A tryptophan on the first helix of the target, a bacterial dienelactone hydrolase family protein, offers a broad ring around which several side chains of a 66-residue minibinder gather. All structures and binding effects described here are computed, not measured.

Target sequence: MTQANLEAALGWLEAQGMAKVGVMGWCFGGAWTLEAALFAPDKVDAAVIYYGRLITDPHALEALQAPVLGIFGDLDQGIPLDSVRAFEAALKELGKPADIRIYEGADHAFANPSGTRYKADAAEDAWARTLTFFATHLGR

Starting binder: EDLEDLIEYVIFDENGEEVSPGEYKSEGWILALDDEDMSEEDIKKLAVDLAKELGVNVPIFLIRKR

This is the structural model for those sequences.
């Protein structure tokens, strides 16, 4: 995945008319979801990040316009809790809508039903929140 | 068509069926980004669940390496 690839996809989606676009992703795709919301804020209407690397600098986050749902596990050593807390604090400081969920006992890739780290109770709760989040922000 | 020169993708409609870009119109879209091993069955379920929740067709534009 590169910025050019995501710009092509978002541009095509925009060309489909007055479409609202939600972006979501897992792990590396979660990190690129945040990147897309920052480099194309006029094309991303809502963003859901599953256990992806975060940008925590408030100045870098100023471009964000989309509401964000962030899904993380407290056992994930690749995504430090301090970085999740810093991201949450930066968005609160900027007055931007964000919903951060940190699941106790959940490791990286806990939402993948085919994975060895799957945690069904956390994954099912996160999925329900994802559906509600997109329904709220992409409209009915 | 130009998308195929730039990205690897697949589109699932609200029924979990694969569709071509030119065959489908929608007022809402989800761009799903997965470099991990999320199954196509799980992504198809996403499209179905979102359609039920939103009450409209919200196709999944999935970008992943095949």
């Amino acid at each position: 995945m590169t910025q050019a690839n995501l710009e092509a996809a978002l541009g095509w989606l925009e060309a489909q008319g007055m479409a609202k676009v939600g972006v979501m992703g897992w792990c590396f795709g979660g990190a690129w979801t945040l990147e897309a919301a920052l480099f194309a804020p006029d094309k991303v209407d809502a963003a859901v990040i599953y256990y992806g690397r975060l940008i925590t600098d408030p100045h870098a986050l100023e471009a964000l316009q989309a509401p964000v749902l962030g899904i993380f596990g407290d056992l994930d050593q690749g995504i430090p809790l301090d970085s999740v807390r810093a991201f949450e604090a930066a968005l609160k400081e900027l007055g931007k809508p964000a919903d951060i969920r940190i699941y106790e006992g959940a490791d990286h890739a806990f939402a993948n039903p085919s994975g060895t780290r799957y945690k069904a109770d956390a994954a099912e709760d996160a999925w329900a929140r994802t559906l509600t989040f997109f329904a709220t922000h992409l409209g009915r | 068509e130009d998308l195929e020169d730039l990205i690897e993708y697949v589109i699932f409609d609200e029924n979990g069926e694969e569709v071509s870009p030119g065959e489908y119109k929608s007022e809402g879209w989800i761009l799903a980004l997965d470099d991990e091993d999320m199954s196509e069955e799980d992504i198809k379920k996403l499209a179905v669940d979102l359609a039920k929740e939103l009450g409209v067709n919200v196709p999944i534009f999935l970008i992943r390496k095949r």

That tryptophan is W12. Nearby, the binder's second strand pairs with the target's backbone from K20 to W26, while the binder's helix lies against target W127, L131, F134 and A135. Each candidate mutates the current lead, initially the starting binder.

## Position 29

W to F at position 29 leaves predicted binding about steady. This second-strand residue keeps its backbone hydrogen bonds to target K20 and G22 and its contact with L13, while trading W12 and Q16 for M18. The smaller ring seems adequate, but the current lead stays.

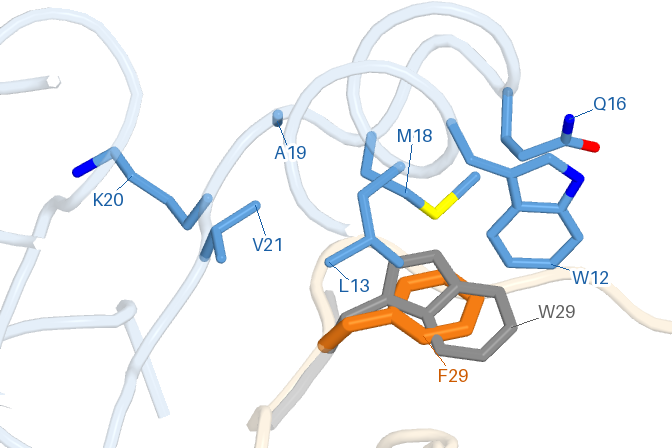
W to F at position 29 near target W12, L13 and M18, with the old side chain gray, the new orange and target residues blue. Each close-up shows one of several predicted models, with close polar atoms joined by dashes; the text counts only contacts that most of the models share.

## Positions 27 and 53

E to H at position 27 with E to W at position 53 lowers predicted affinity. In the current lead, loop residue E27 bonds backbone to backbone with target K20, and helical E53 touches target L131. The candidate cannot be placed reliably, leaving the cause open.

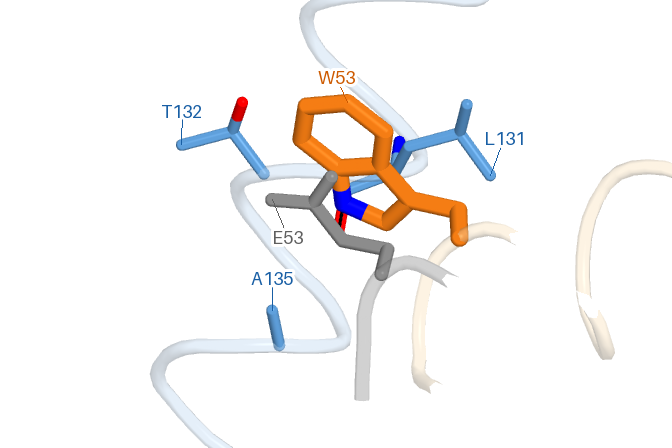
E to W at position 53, near target L131, T132 and A135.

## Position 7

I to A at position 7 is expected to make the binder hold less well. This loop isoleucine rests on target N5 and A9. Alanine yields no dependable model, but its lone methyl group may offer too little surface.

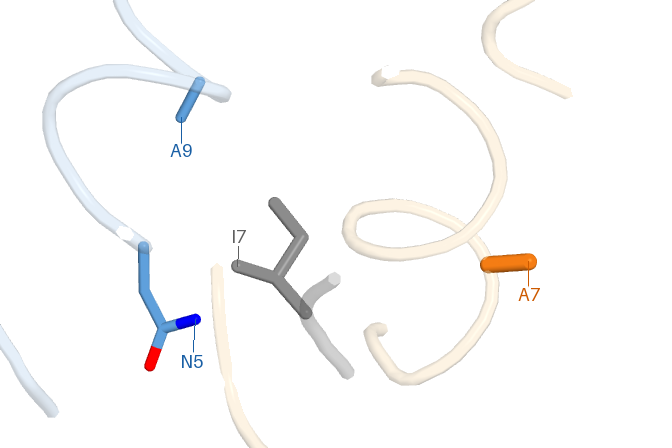
I to A at position 7, overlaid on the earlier pose beside target N5 and A9.

## Positions 45 and 49

With K to R at position 45 and D to H at position 49, modelled binding worsens. On the binder's helix, K45 has no stable partner, whereas D49 hydrogen-bonds to target W127 and touches L131. Losing that acceptor is a plausible cost, though the new arrangement is uncertain.

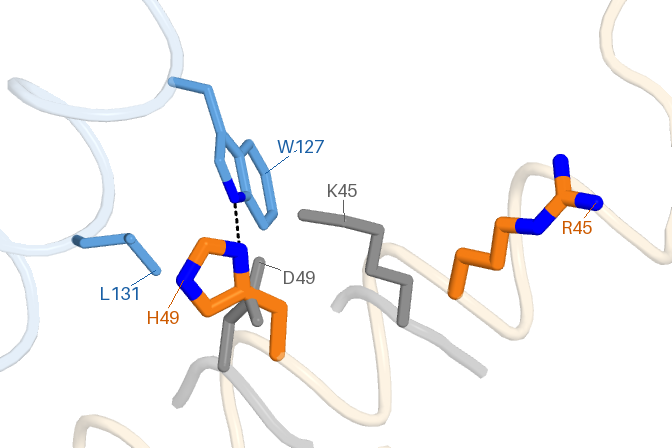
K to R at position 45 and D to H at position 49, with target W127 and L131.

## Positions 61 and 63

F to W at position 61 with I to M at position 63 leaves predicted affinity roughly level. On the third strand, W61 adds target A9 to W12 and L13, and residue 63 moves from target M1 to N5 and L6. Binder L6 loses its backbone hydrogen bond to target N5, perhaps offsetting the gains. Neither mutation is kept.

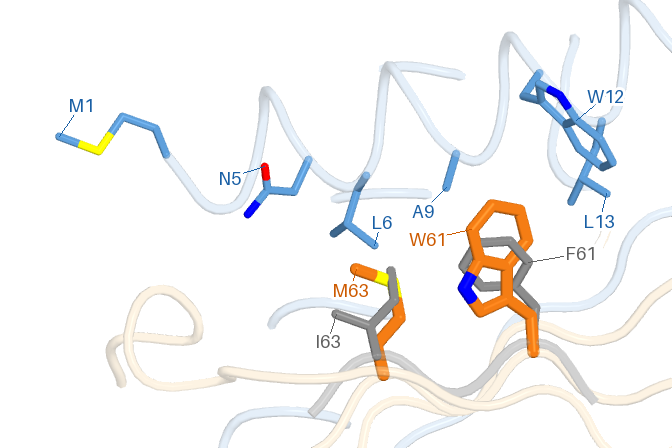
F to W at position 61 and I to M at position 63, with target M1, N5, W12 and L13.

## Positions 27 and 33

E to G at position 27 with L to S at position 33 is predicted to make binding far weaker. Second-strand L33 normally nestles among target M1, L6, V23, G29 and W32. Small, polar serine probably suits that pocket poorly, and glycine may loosen the loop, but no trustworthy pose emerges.

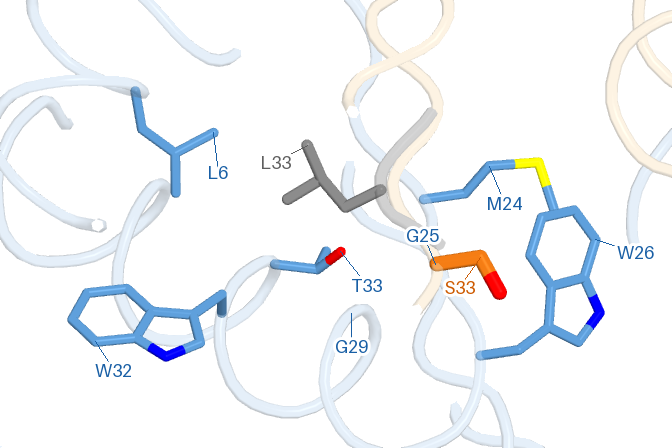
L to S at position 33, with target L6, G29 and W32.

## Positions 30 and 33

For I to Q at position 30 with L to T at position 33, the computed verdict is weaker binding. In the current lead, I30 meets target G22, M24 and F134. Both mutations add polarity to a largely nonpolar strand, a possible penalty that the uncertain placement cannot confirm.

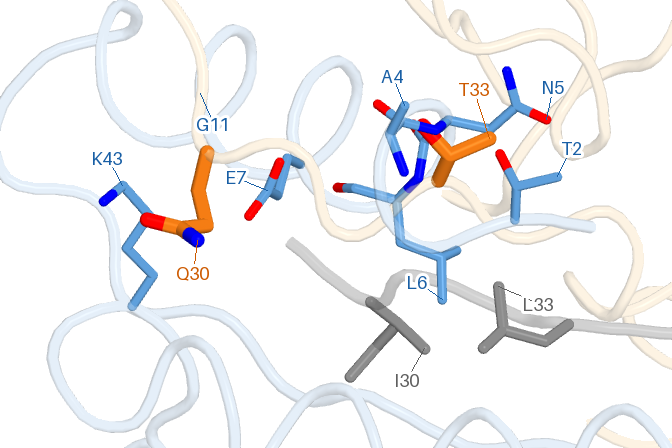
I to Q at position 30 and L to T at position 33, overlaid on the earlier pose, with target T2, N5 and L6.

## Positions 1 and 61

E to Q at position 1 with F to L at position 61 raises predicted affinity, and this candidate becomes the current lead. Residue 1 has no lasting contact before or after, while L61 keeps target L13 and gives up W12. The contacts do not explain the gain, and neither mutation can be credited alone.

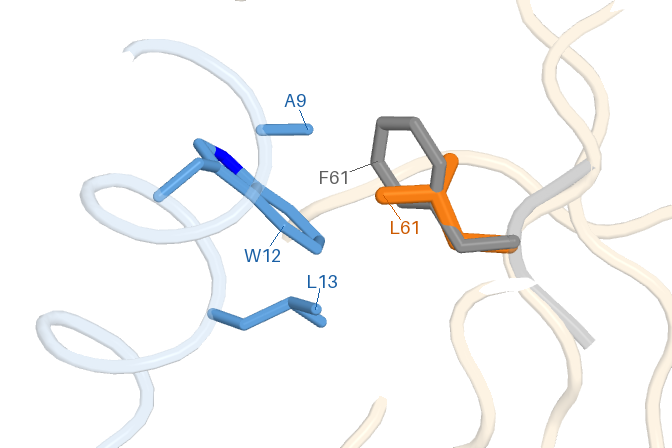
F to L at position 61, near target A9, W12 and L13.

## Position 50

L to S at position 50 is expected to weaken binding. The helical leucine covers target L131 and F134, whereas serine only grazes L131, suggesting that this patch needs nonpolar bulk.

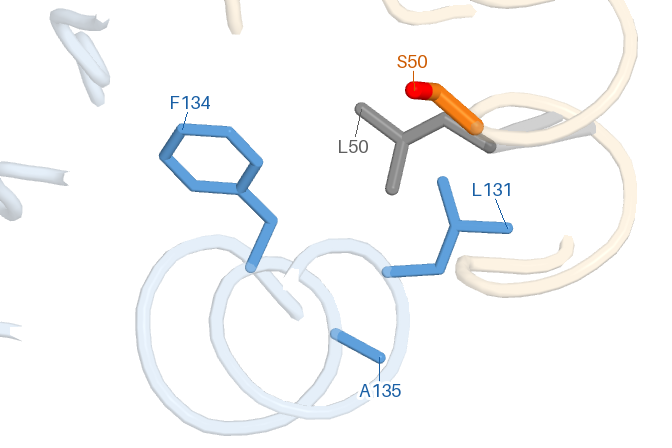
L to S at position 50, with target L131, F134 and A135.

## Positions 30 and 50

With I to T at position 30 and L to Y at position 50, modelled binding worsens sharply. Both original residues touch target F134. Threonine may be too polar there, or tyrosine too large, but the candidate's contacts remain unresolved.

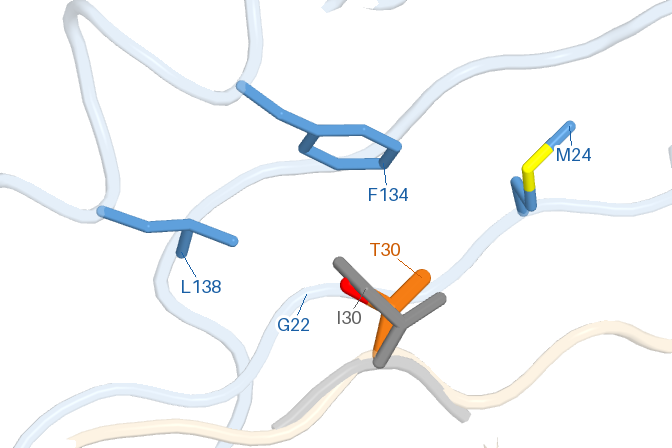
I to T at position 30, with target M24, F134 and L138.

## Position 54

L to E at position 54 raises predicted affinity greatly and is carried forward. The helical leucine touches only target A135. Glutamate keeps that contact, adds L131 and hydrogen-bonds to T132, apparently because its methylenes can pack while its carboxylate reaches the hydroxyl. Binder L46 also gains target F134, and binder L50 and V56 gain target A135.

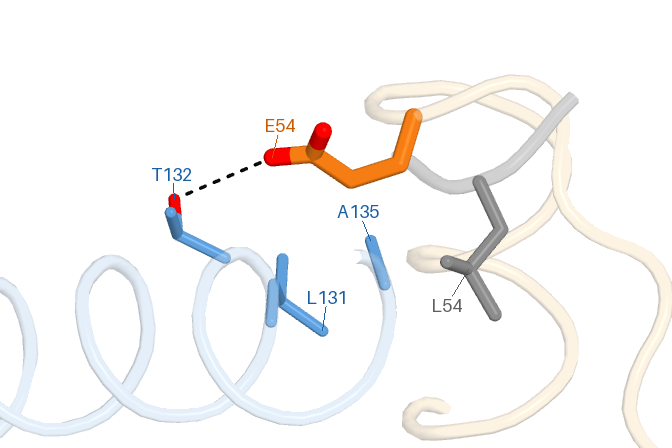
L to E at position 54 beside target L131, T132 and A135, with the old binder overlaid on the new pose.

## Positions 38 and 61

M to V at position 38 with L to V at position 61 is predicted to make the binder hold far less well. Loop residue 38 keeps target W26 but loses N112 and P113, and V61 merely brushes target W12 and L13. Binder L33 also loses its backbone bond to target W26. Valine may lack reach at either position.

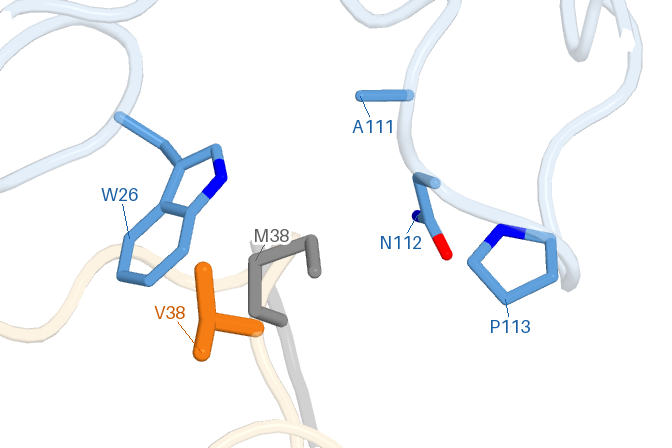
M to V at position 38, with target W26, N112 and P113.

## Position 61

For L to D at position 61, the computed verdict is much weaker binding. No reliable complex results, but replacing leucine's contact with target L13 by a charge probably carries a heavy desolvation cost.

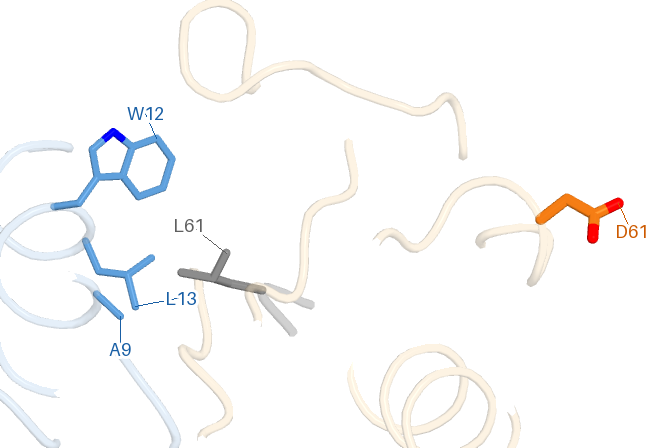
L to D at position 61, overlaid on the earlier pose near target A9, W12 and L13.

## Positions 50 and 54

L to N at position 50 with E to D at position 54 sends predicted affinity steeply down. Asparagine may suit target L131, F134 and A135 less well than leucine, and aspartate may fall short of T132. Without a firm pose, both explanations are tentative.

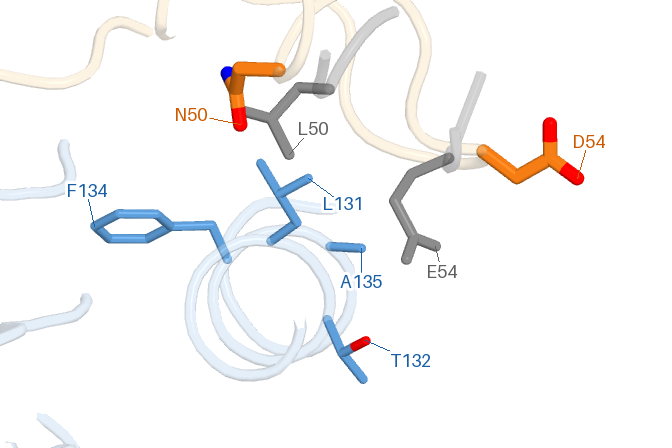
L to N at position 50 and E to D at position 54, with target L131, T132, F134 and A135.

## Positions 34 and 37

D to S at position 34 with D to E at position 37 is expected to weaken binding greatly. The binder shifts: strand residue 34 leaves target W26 for L138, and loop residue 37 loses its backbone hydrogen bond to target N112. Binder M38 also leaves W26, suggesting that one or both aspartates help seat this segment.

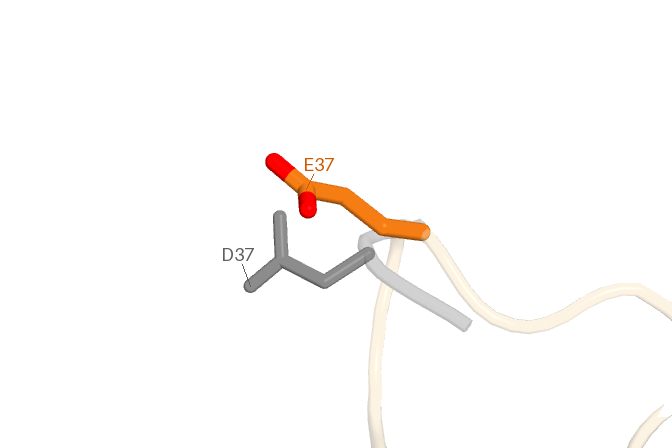
D to E at position 37, with the old binder overlaid on the new pose and no target residue near enough to draw.

## Positions 7 and 49

With I to K at position 7 and D to F at position 49, modelled binding becomes far worse. Lysine gives up target N5 and A9, while phenylalanine keeps target L131 but loses the hydrogen bond to W127. Either loss could contribute.

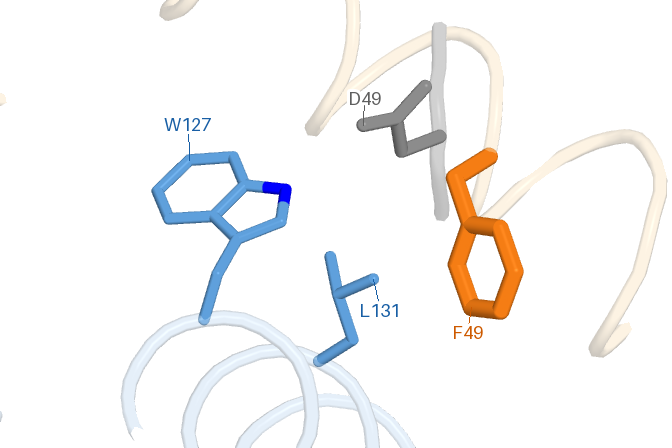
D to F at position 49, with target W127 and L131.

## Positions 7 and 30

I to L at both positions 7 and 30 lowers predicted affinity sharply. L7 retains target N5 but not A9, and L30 retains target F134 while exchanging L138 for G22. The binder moves, and its E54 loses the bond to target T132. Branching apparently matters even when size is conserved.

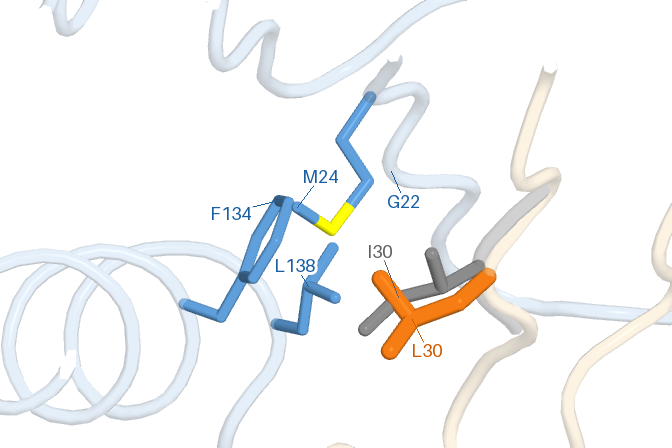
I to L at position 30, with target G22, F134 and L138.

## Positions 7 and 65

I to P at position 7 with K to V at position 65 is predicted to improve binding, and both mutations are kept. P7 holds target N5 but releases A9, while V65 reaches target F28 from a loop position that had no steady partner. Binder Q1 also gains target W12. The benefit could come from a stiffer loop, new nonpolar packing, or both.

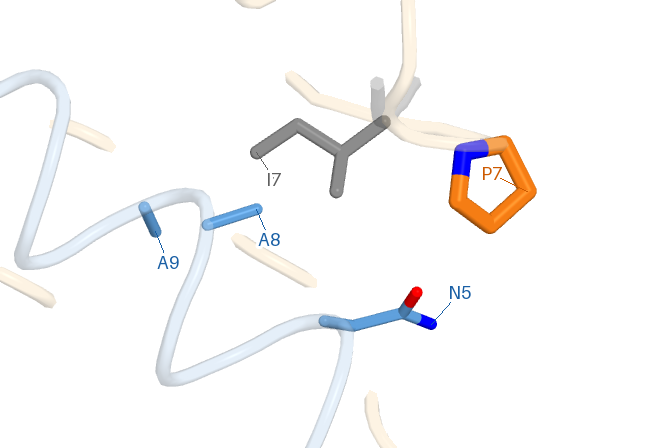
I to P at position 7, near target N5, A8 and A9.

## What the target wants

The best design, predicted to bind far better than the start, carries Q1, P7, E54, L61 and V65.

Final binder: QDLEDLPEYVIFDENGEEVSPGEYKSEGWILALDDEDMSEEDIKKLAVDLAKEEGVNVPILLIRVR

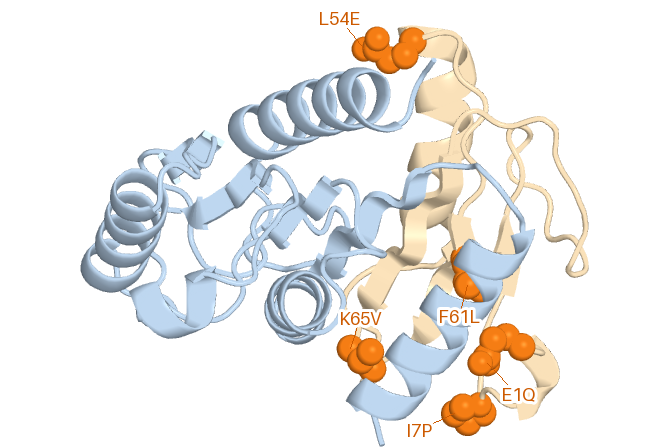
The final complex, with the target pale blue, the binder pale orange and side chains changed from the start as orange spheres.

The predictions favor a binder strand whose residues 29, 31 and 33 pair with the target's backbone, with an aromatic ring at 29, isoleucine at 30 and leucine at 33. On the binder's helix, they favor leucine at 50 between two hydrogen-bond acceptors: D49 for target W127 and E54 for target T132, the clearest single gain.

They also favor a nonpolar residue of at least leucine's size at 61, and retaining binder D34, D37 and M38 near target W26, N112 and P113. Proline at 7 and valine at 65 are supported only as a pair. Avoid alanine at 7, serine at 50 and aspartate at 61. Paired mutations also argue, less directly, against polar residues at 30 or 33 and against replacing D49.